# Fitting a helical minibinder to a DUF2846 protein

How can a helical binder grip a sheet whose surface is mostly polar? This site, on a DUF2846 domain-containing protein from Chitinophagaceae, mixes arginines, lysines and hydroxyl groups with a few nonpolar side chains. Water suits most of these groups well, so a binder has to compensate for the water it displaces.

Target sequence: MRKLLLLLTLSLALGATAQQTGSVRIYGYMRPSHPGIVPASHPNATLADYLVYLAIPRNGGFRLRTVSIGGKAYEFRTEALASPVSYVNRNLPQNPRTETLVPKHSGRTFQVLIDKAPNRPGAGPLRLVYNWNGKTYSKTLKEWKELEPVMNQ

Starting minibinder, 76 residues: DEEISDYEEAINKIVAAINEFQKTKKGPSAGDYLKELGEEAKYIDKLHKEGKISDEEYKNLNKLLILLVSSLMKEQ

Predicted starting complex, target first:
Amino acid sequence: MRKLLLLLTLSLALGATAQQTGSVRIYGYMRPSHPGIVPASHPNATLADYLVYLAIPRNGGFRLRTVSIGGKAYEFRTEALASPVSYVNRNLPQNPRTETLVPKHSGRTFQVLIDKAPNRPGAGPLRLVYNWNGKTYSKTLKEWKELEPVMNQ
Amino acid sequence: DEEISDYEEAINKIVAAINEFQKTKKGPSAGDYLKELGEEAKYIDKLHKEGKISDEEYKNLNKLLILLVSSLMKEQ
Repeated sequence: MRKLLLLLTLSLALGATAQQTGSVRIYGYMRPSHPGIVPASHPNATLADYLVYLAIPRNGGFRLRTVSIGGKAYEFRTEALASPVSYVNRNLPQNPRTETLVPKHSGRTFQVLIDKAPNRPGAGPLRLVYNWNGKTYSKTLKEWKELEPVMNQ
Repeated sequence: DEEISDYEEAINKIVAAINEFQKTKKGPSAGDYLKELGEEAKYIDKLHKEGKISDEEYKNLNKLLILLVSSLMKEQ
């Protein structure tokens, strides 16, 4: 049995200890998406959305330079959001579940909107290169956190 | 064992070189960055020649290096 590097992944998920890279926290999620109608020619086709958020201290210069997934660079834009950022799972209609994607914090929150991002599960690691207070950093999220699936339609 | 791939290590070297270069030169041009990153470009070439990164990884690293320099010039 592979002793999966869950402890190292958890350390990277707790990335605050590795914040020698400038206190930018990265949140990466993969949300499976199932088709509502399963065509006979493509049964069990599973799609996925990849959601990327940044939590950045209130003060300081930040500039996202590159975004890569599985070693491929993508065009992107950023969109400012308020914290907390929440995901509402409506698969249980009598009591929808809410999951916090970015906790409430005193700084700035952005979503990274990735043009033509991967759309199936199993995309490779997320890598960001950014400037923070005049210095360049590279940070890798080796594993996406999986959200509960949604149904199309 | 370390989980840093050769691909990721190449990026770390590029980032480290940028940071070190910025300590010693004010207002670098795009040409200054590309010249300074010549050793990192050669390192990427070496990795590819040795079969340590794929053709796609090689293409992506070279594209990333150019995109990063271009991004550094737009707002700095």

Binder helix 1 lies against target G71, R127 and the strand around T136, while helix 3 runs past target G71, T66, R65 and R63. All structures and effects on binding described here come from computation, not experiment. Each variant is made from the reference, the best design so far, and compared with it.

## The arginines and the surface between them

What does L68Y do in helix 3, where the leucine rests against target R65, T66 and V129? Computed binding goes down sharply. No reliable bound arrangement emerges, so the cause is uncertain, but a large ring with a polar tip may not fit the leucine's space.

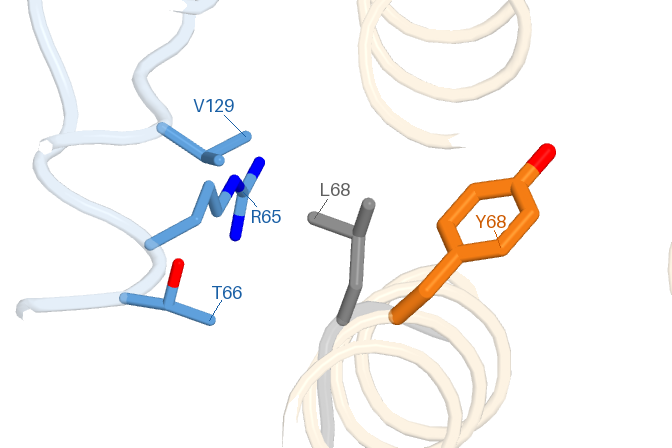
L68Y overlaid on the earlier design's pose, with the old side chain in gray, the new in orange and target R65, T66 and V129 in blue. These views use one predicted model apiece and draw its polar contacts as dashes; the text follows the consensus of the predictions, so the two can differ.

What about E8D in helix 1, where the glutamate lies against target R127, forms a salt bridge with it and hydrogen-bonds to T140? Predicted affinity increases, and this variant becomes the reference. D8 keeps only the salt bridge, while binder L72 gains contact with target R65. The shorter acid may let the helices settle differently.

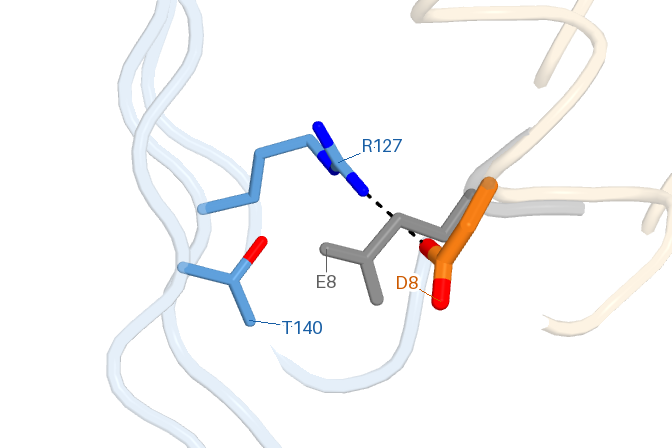
E8D beside target R127 and T140.

How does L37Q/K63D/E75D fare, when binder L37 and K63 have no lasting target contact and binder E75 now pairs with target R65? It is predicted to weaken binding greatly. The complex cannot be modelled with confidence, and this variant alone cannot show which edit is responsible.

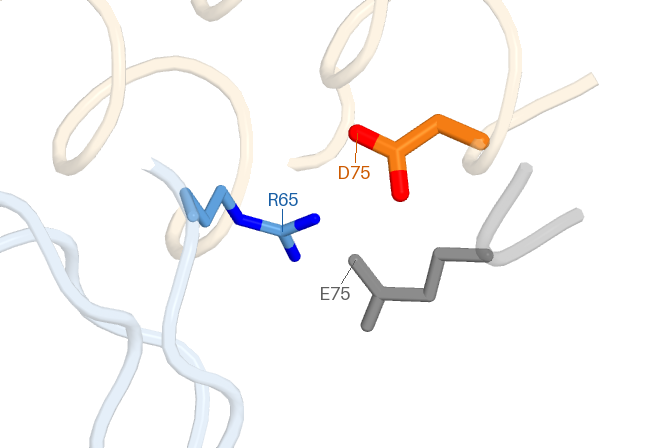
E75D overlaid on the earlier design's pose, beside target R65.

What if E75D comes alone, shortening that same partner of target R65? Computed binding goes up, and the edit is carried forward. D75 forms salt bridges with target R63 as well as R65, suggesting that the shorter acid sits better between them. The previous loss therefore probably involves L37Q, K63D or the combination.

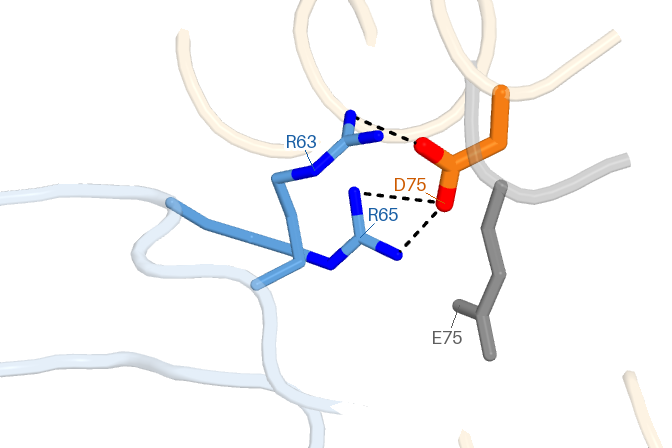
E75D with target R63 and R65.

## Around target T66 and the neighboring loop

What follows from L64E/L67R, where binder L64 rests on target T66 and L67 only grazes T66 and A73? Predicted affinity is far lower. There is no dependable pose to interpret, though exchanging two leucines for charged residues may cost nonpolar packing.

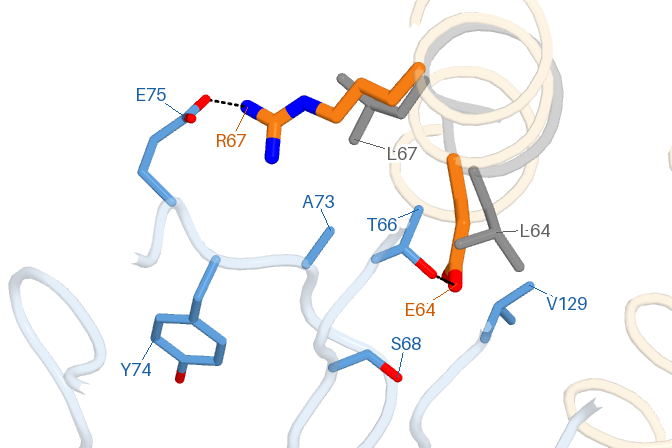
L64E/L67R with target T66, S68, A73, Y74, E75 and V129.

And I4K/L64E/L67R, which also replaces a binder loop isoleucine with no stable target contact? Again, computed binding goes down steeply. K4 finds no partner, but E64 hydrogen-bonds to target T66 and touches A73, while R67 reaches target A73, the Y74 backbone and E75. These contacts look favorable and do not explain the loss, which may reflect the cost of taking charges out of water.

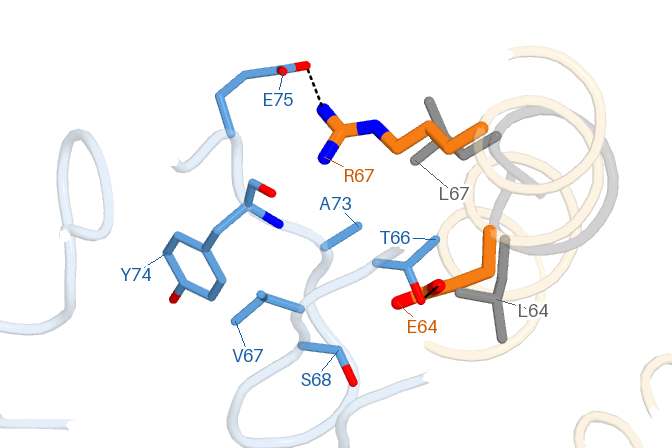
L64E/L67R with target T66, V67, S68, A73, Y74 and E75.

What happens with Y7L/L72F, given that binder Y7 lies on target G71 and hydrogen-bonds to its backbone, while L72 touches target R65? The pair is predicted to impair binding severely. L7 hardly reaches G71, F72 meets target R65 and N131, and binder S71 loses its packing against R65. The larger ring may disturb helix 3, but the two edits are not separated.

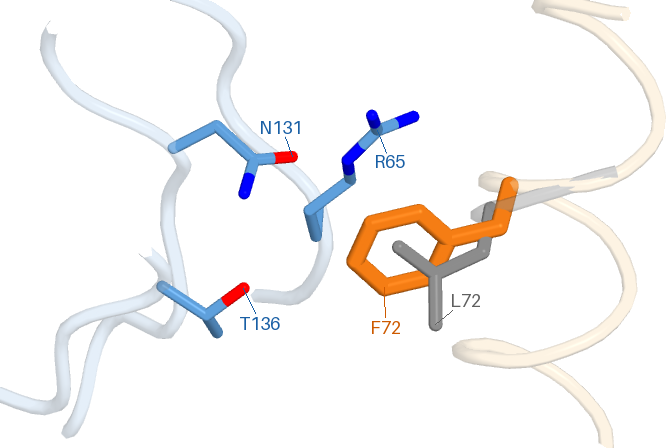
L72F with target R65, N131 and T136.

What does L64E do by itself, replacing the leucine that covers target T66? Predicted affinity decreases greatly. E64 still lies against T66 and adds a hydrogen bond to it, which probably cannot repay the partial burial of a carboxylate. This edit could account for the losses of both earlier variants that contain it.

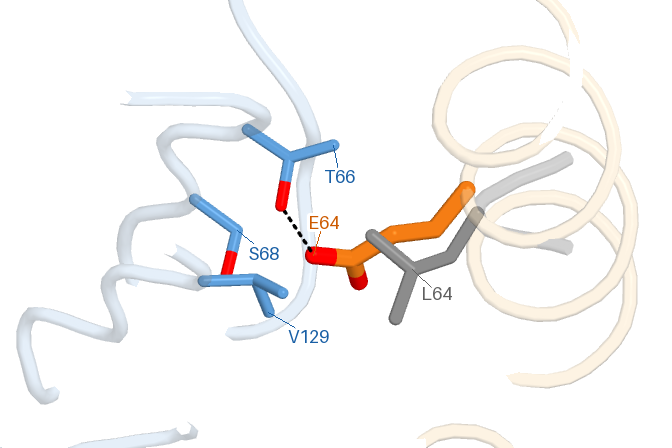
L64E with target T66, S68 and V129.

How about K63D/L67R, replacing a lysine with no lasting target contact and the leucine that skims target T66 and A73? The pair is predicted to strengthen binding, and both edits enter the reference. R67 lies against A73 and forms a salt bridge with target E75, while D63 just brushes A73. The new charge pair is a plausible cause, although neither edit is tested alone.

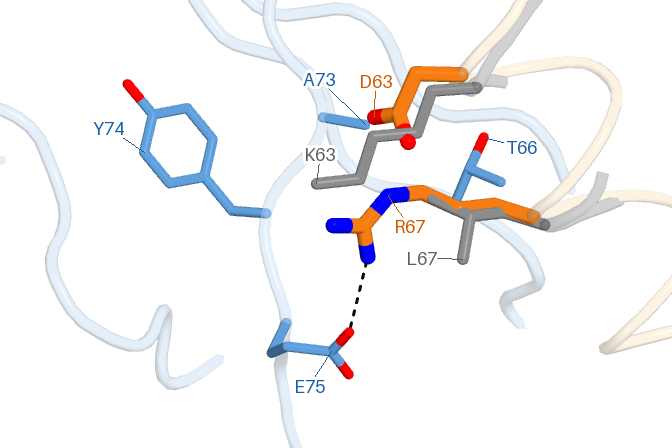
K63D/L67R with target T66, A73, Y74 and E75.

What comes of Y7E, which removes the ring that touches and hydrogen-bonds to target G71? Computed binding is essentially unchanged, so the reference stays. E7 scarcely meets G71, and binder N60 also loses its hydrogen bond to that backbone. These bonds apparently add little, or the added negative charge offsets their loss.

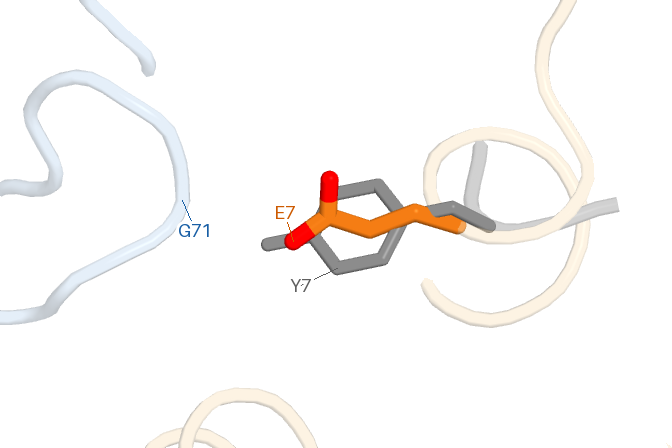
Y7E beside target G71.

With D63 and R67 in place, how does L64E fare at the leucine resting on target T66? Predicted affinity is once more much lower. E64 touches and hydrogen-bonds to T66 as before, so the new neighbors seem to do little to accommodate its charge.

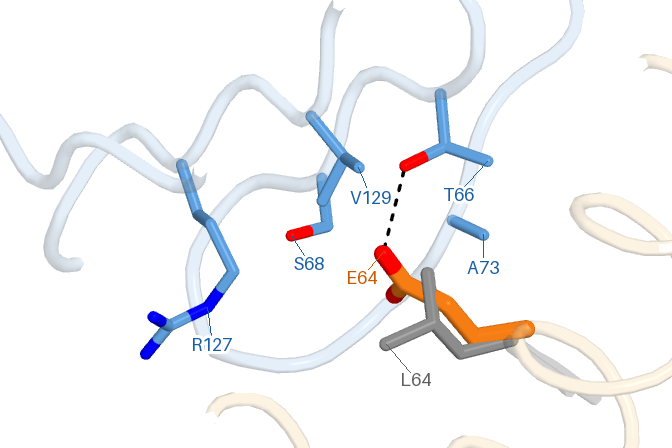
L64E with target T66, S68, A73, R127 and V129.

## The charges facing target R127, R63 and R65

What does N12E bring to a helix 1 position that has no regular target contact? Predicted affinity stays about level, and the edit is not kept. E12 forms a salt bridge with target R127, but that arginine already pairs with binder D8 and may gain little from another acid.

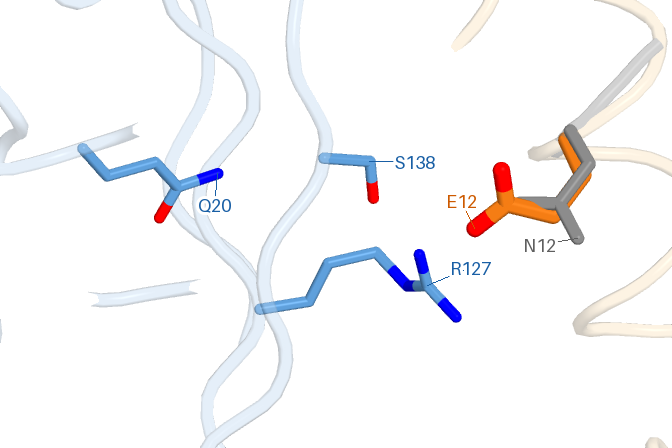
N12E with target Q20, R127 and S138.

What about D75R, at the aspartate that bridges target R63 and R65? Computed binding goes down. The salt bridges vanish and R75 puts a positive charge near R65, so lost attraction and added repulsion probably both contribute.

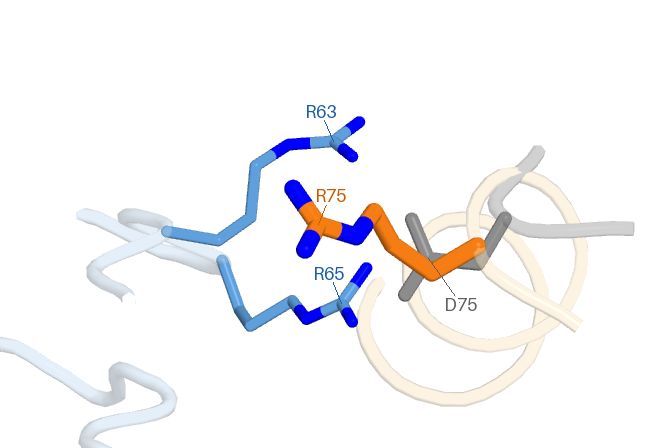
D75R with target R63 and R65.

## The T136 strand and the face of helix 3

How does Y7E/I18L/E36F fare, where binder Y7 hydrogen-bonds to target G71, I18 grazes target T136 and E36 in helix 2 has no stable target contact? It is predicted to improve binding and becomes the reference. L18 now sits against T136 and binder V15 against target Y137, while E7 only skims G71 and F36 finds no partner. Binder L64 and L68 ease away from target T66, and N60 loses its hydrogen bond to G71. Since Y7E alone is neutral, closer packing along the T136 strand is a reasonable explanation, but an indirect effect of F36 is also possible.

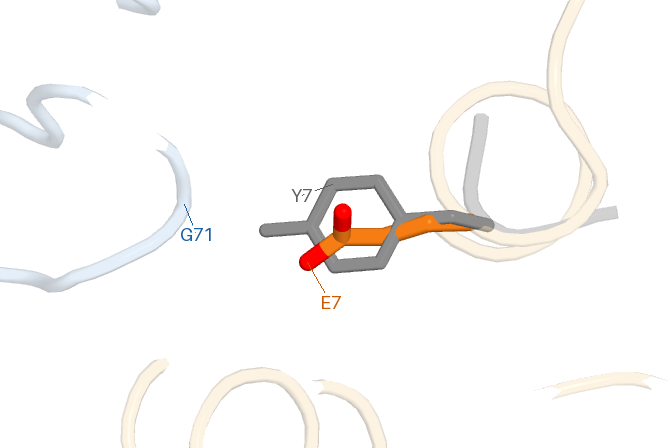
Y7E with target G71.

Now that binder L64 only brushes target T66 and S68, what does L64E do? Predicted affinity decreases sharply, and no trustworthy pose is found. The leucine's light contacts do not explain so large an effect. Its surroundings may be too sheltered for a charge, or it may support the binder's own fold.

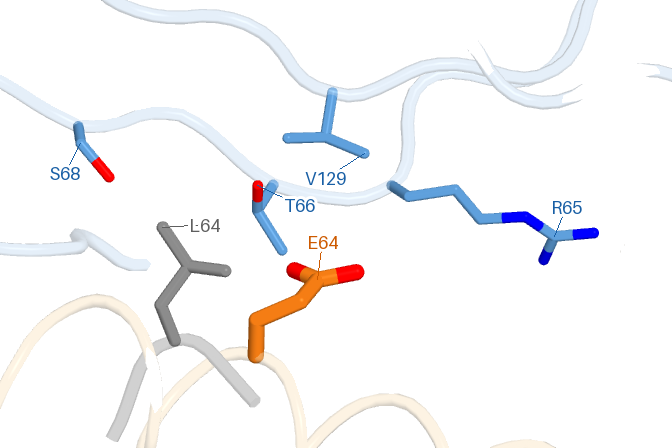
L64E overlaid on the earlier design's pose, with target R65, T66, S68 and V129.

What results from N19D/D63E/D75A, when binder N19 hydrogen-bonds to the backbone of target T136, D63 grazes target A73 and D75 pairs with target R63 and R65? The set is predicted to weaken binding greatly. D19 loses the hydrogen bond, A75 loses the salt bridges, and E63 remains marginal. Aspartate lacks asparagine's hydrogen-bond donor and alanine has no charge, so either change could matter.

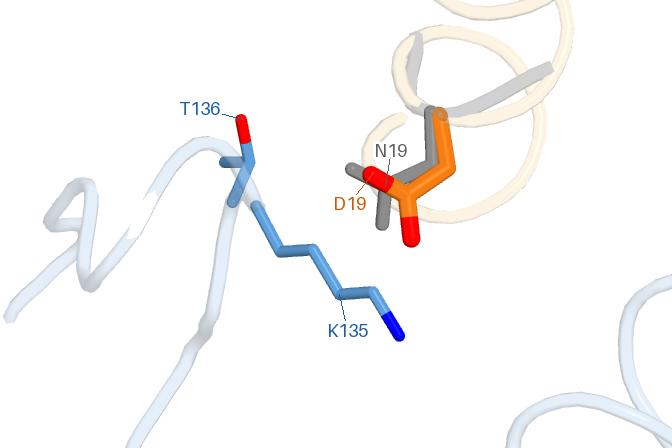
N19D with target K135 and T136, the old binder overlaid on the new pose.

And L18V/D63G/S71Q, where binder L18 rests on target T136, D63 skims target A73 and S71 hydrogen-bonds to target R65? Predicted affinity is far lower. V18 still meets T136 and binder Q22 gains a hydrogen bond there, but G63 loses touch with the target, and Q71 lies against R65 without the serine's hydrogen bonds. Those lost bonds or glycine's tendency to loosen a helix could be responsible, though no edit is isolated.

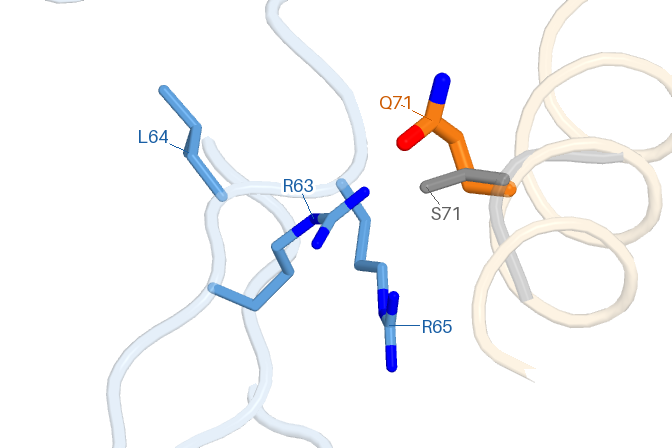
S71Q with target R63, L64 and R65.

## The whole interface

The best design overall carries Y7E/E8D/I18L/E36F/K63D/L67R/E75D. Its predicted affinity is much higher than that of the starting design, and its interface is modelled with confidence.

Final sequence: DEEISDEDEAINKIVAALNEFQKTKKGPSAGDYLKFLGEEAKYIDKLHKEGKISDEEYKNLNDLLIRLVSSLMKDQ

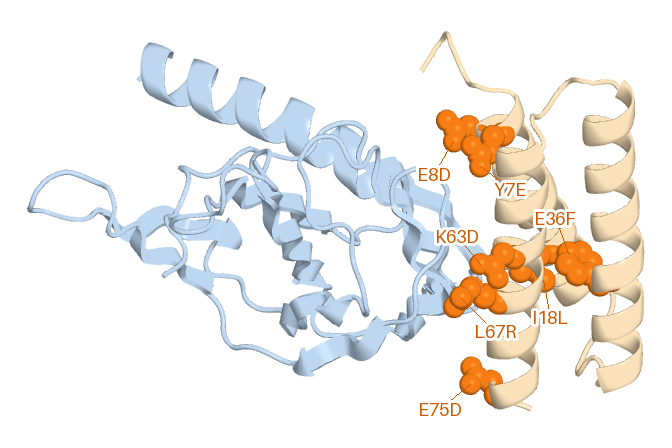
The final complex, with the target in pale blue, the binder in pale orange and side chains that differ from the start as orange spheres.

What does this target want from a binder? The predictions favor short acids facing its arginines: binder D8 at target R127, and binder D75 between target R63 and R65. Each outperforms glutamate as a single edit. They also favor binder R67 reaching target E75 and binder L18 against target T136, although that evidence comes from combined edits.

Between the charges, the favored design uses moderately sized nonpolar side chains: binder I11 on target R127, V15 on T136 and Y137, L68 on R65 and V129, and L72 on R65. Binder N19 and S71 supply neutral hydrogen-bonding groups to the target's T136 backbone and R65, respectively.

The predictions argue for keeping leucine at binder positions 64 and 68, and against glutamate at 64, tyrosine at 68 and arginine at 75. An added polar contact is not enough in itself: the salt bridge from binder E12 leaves computed binding level, and the hydrogen bond from binder E64 comes with a large predicted loss.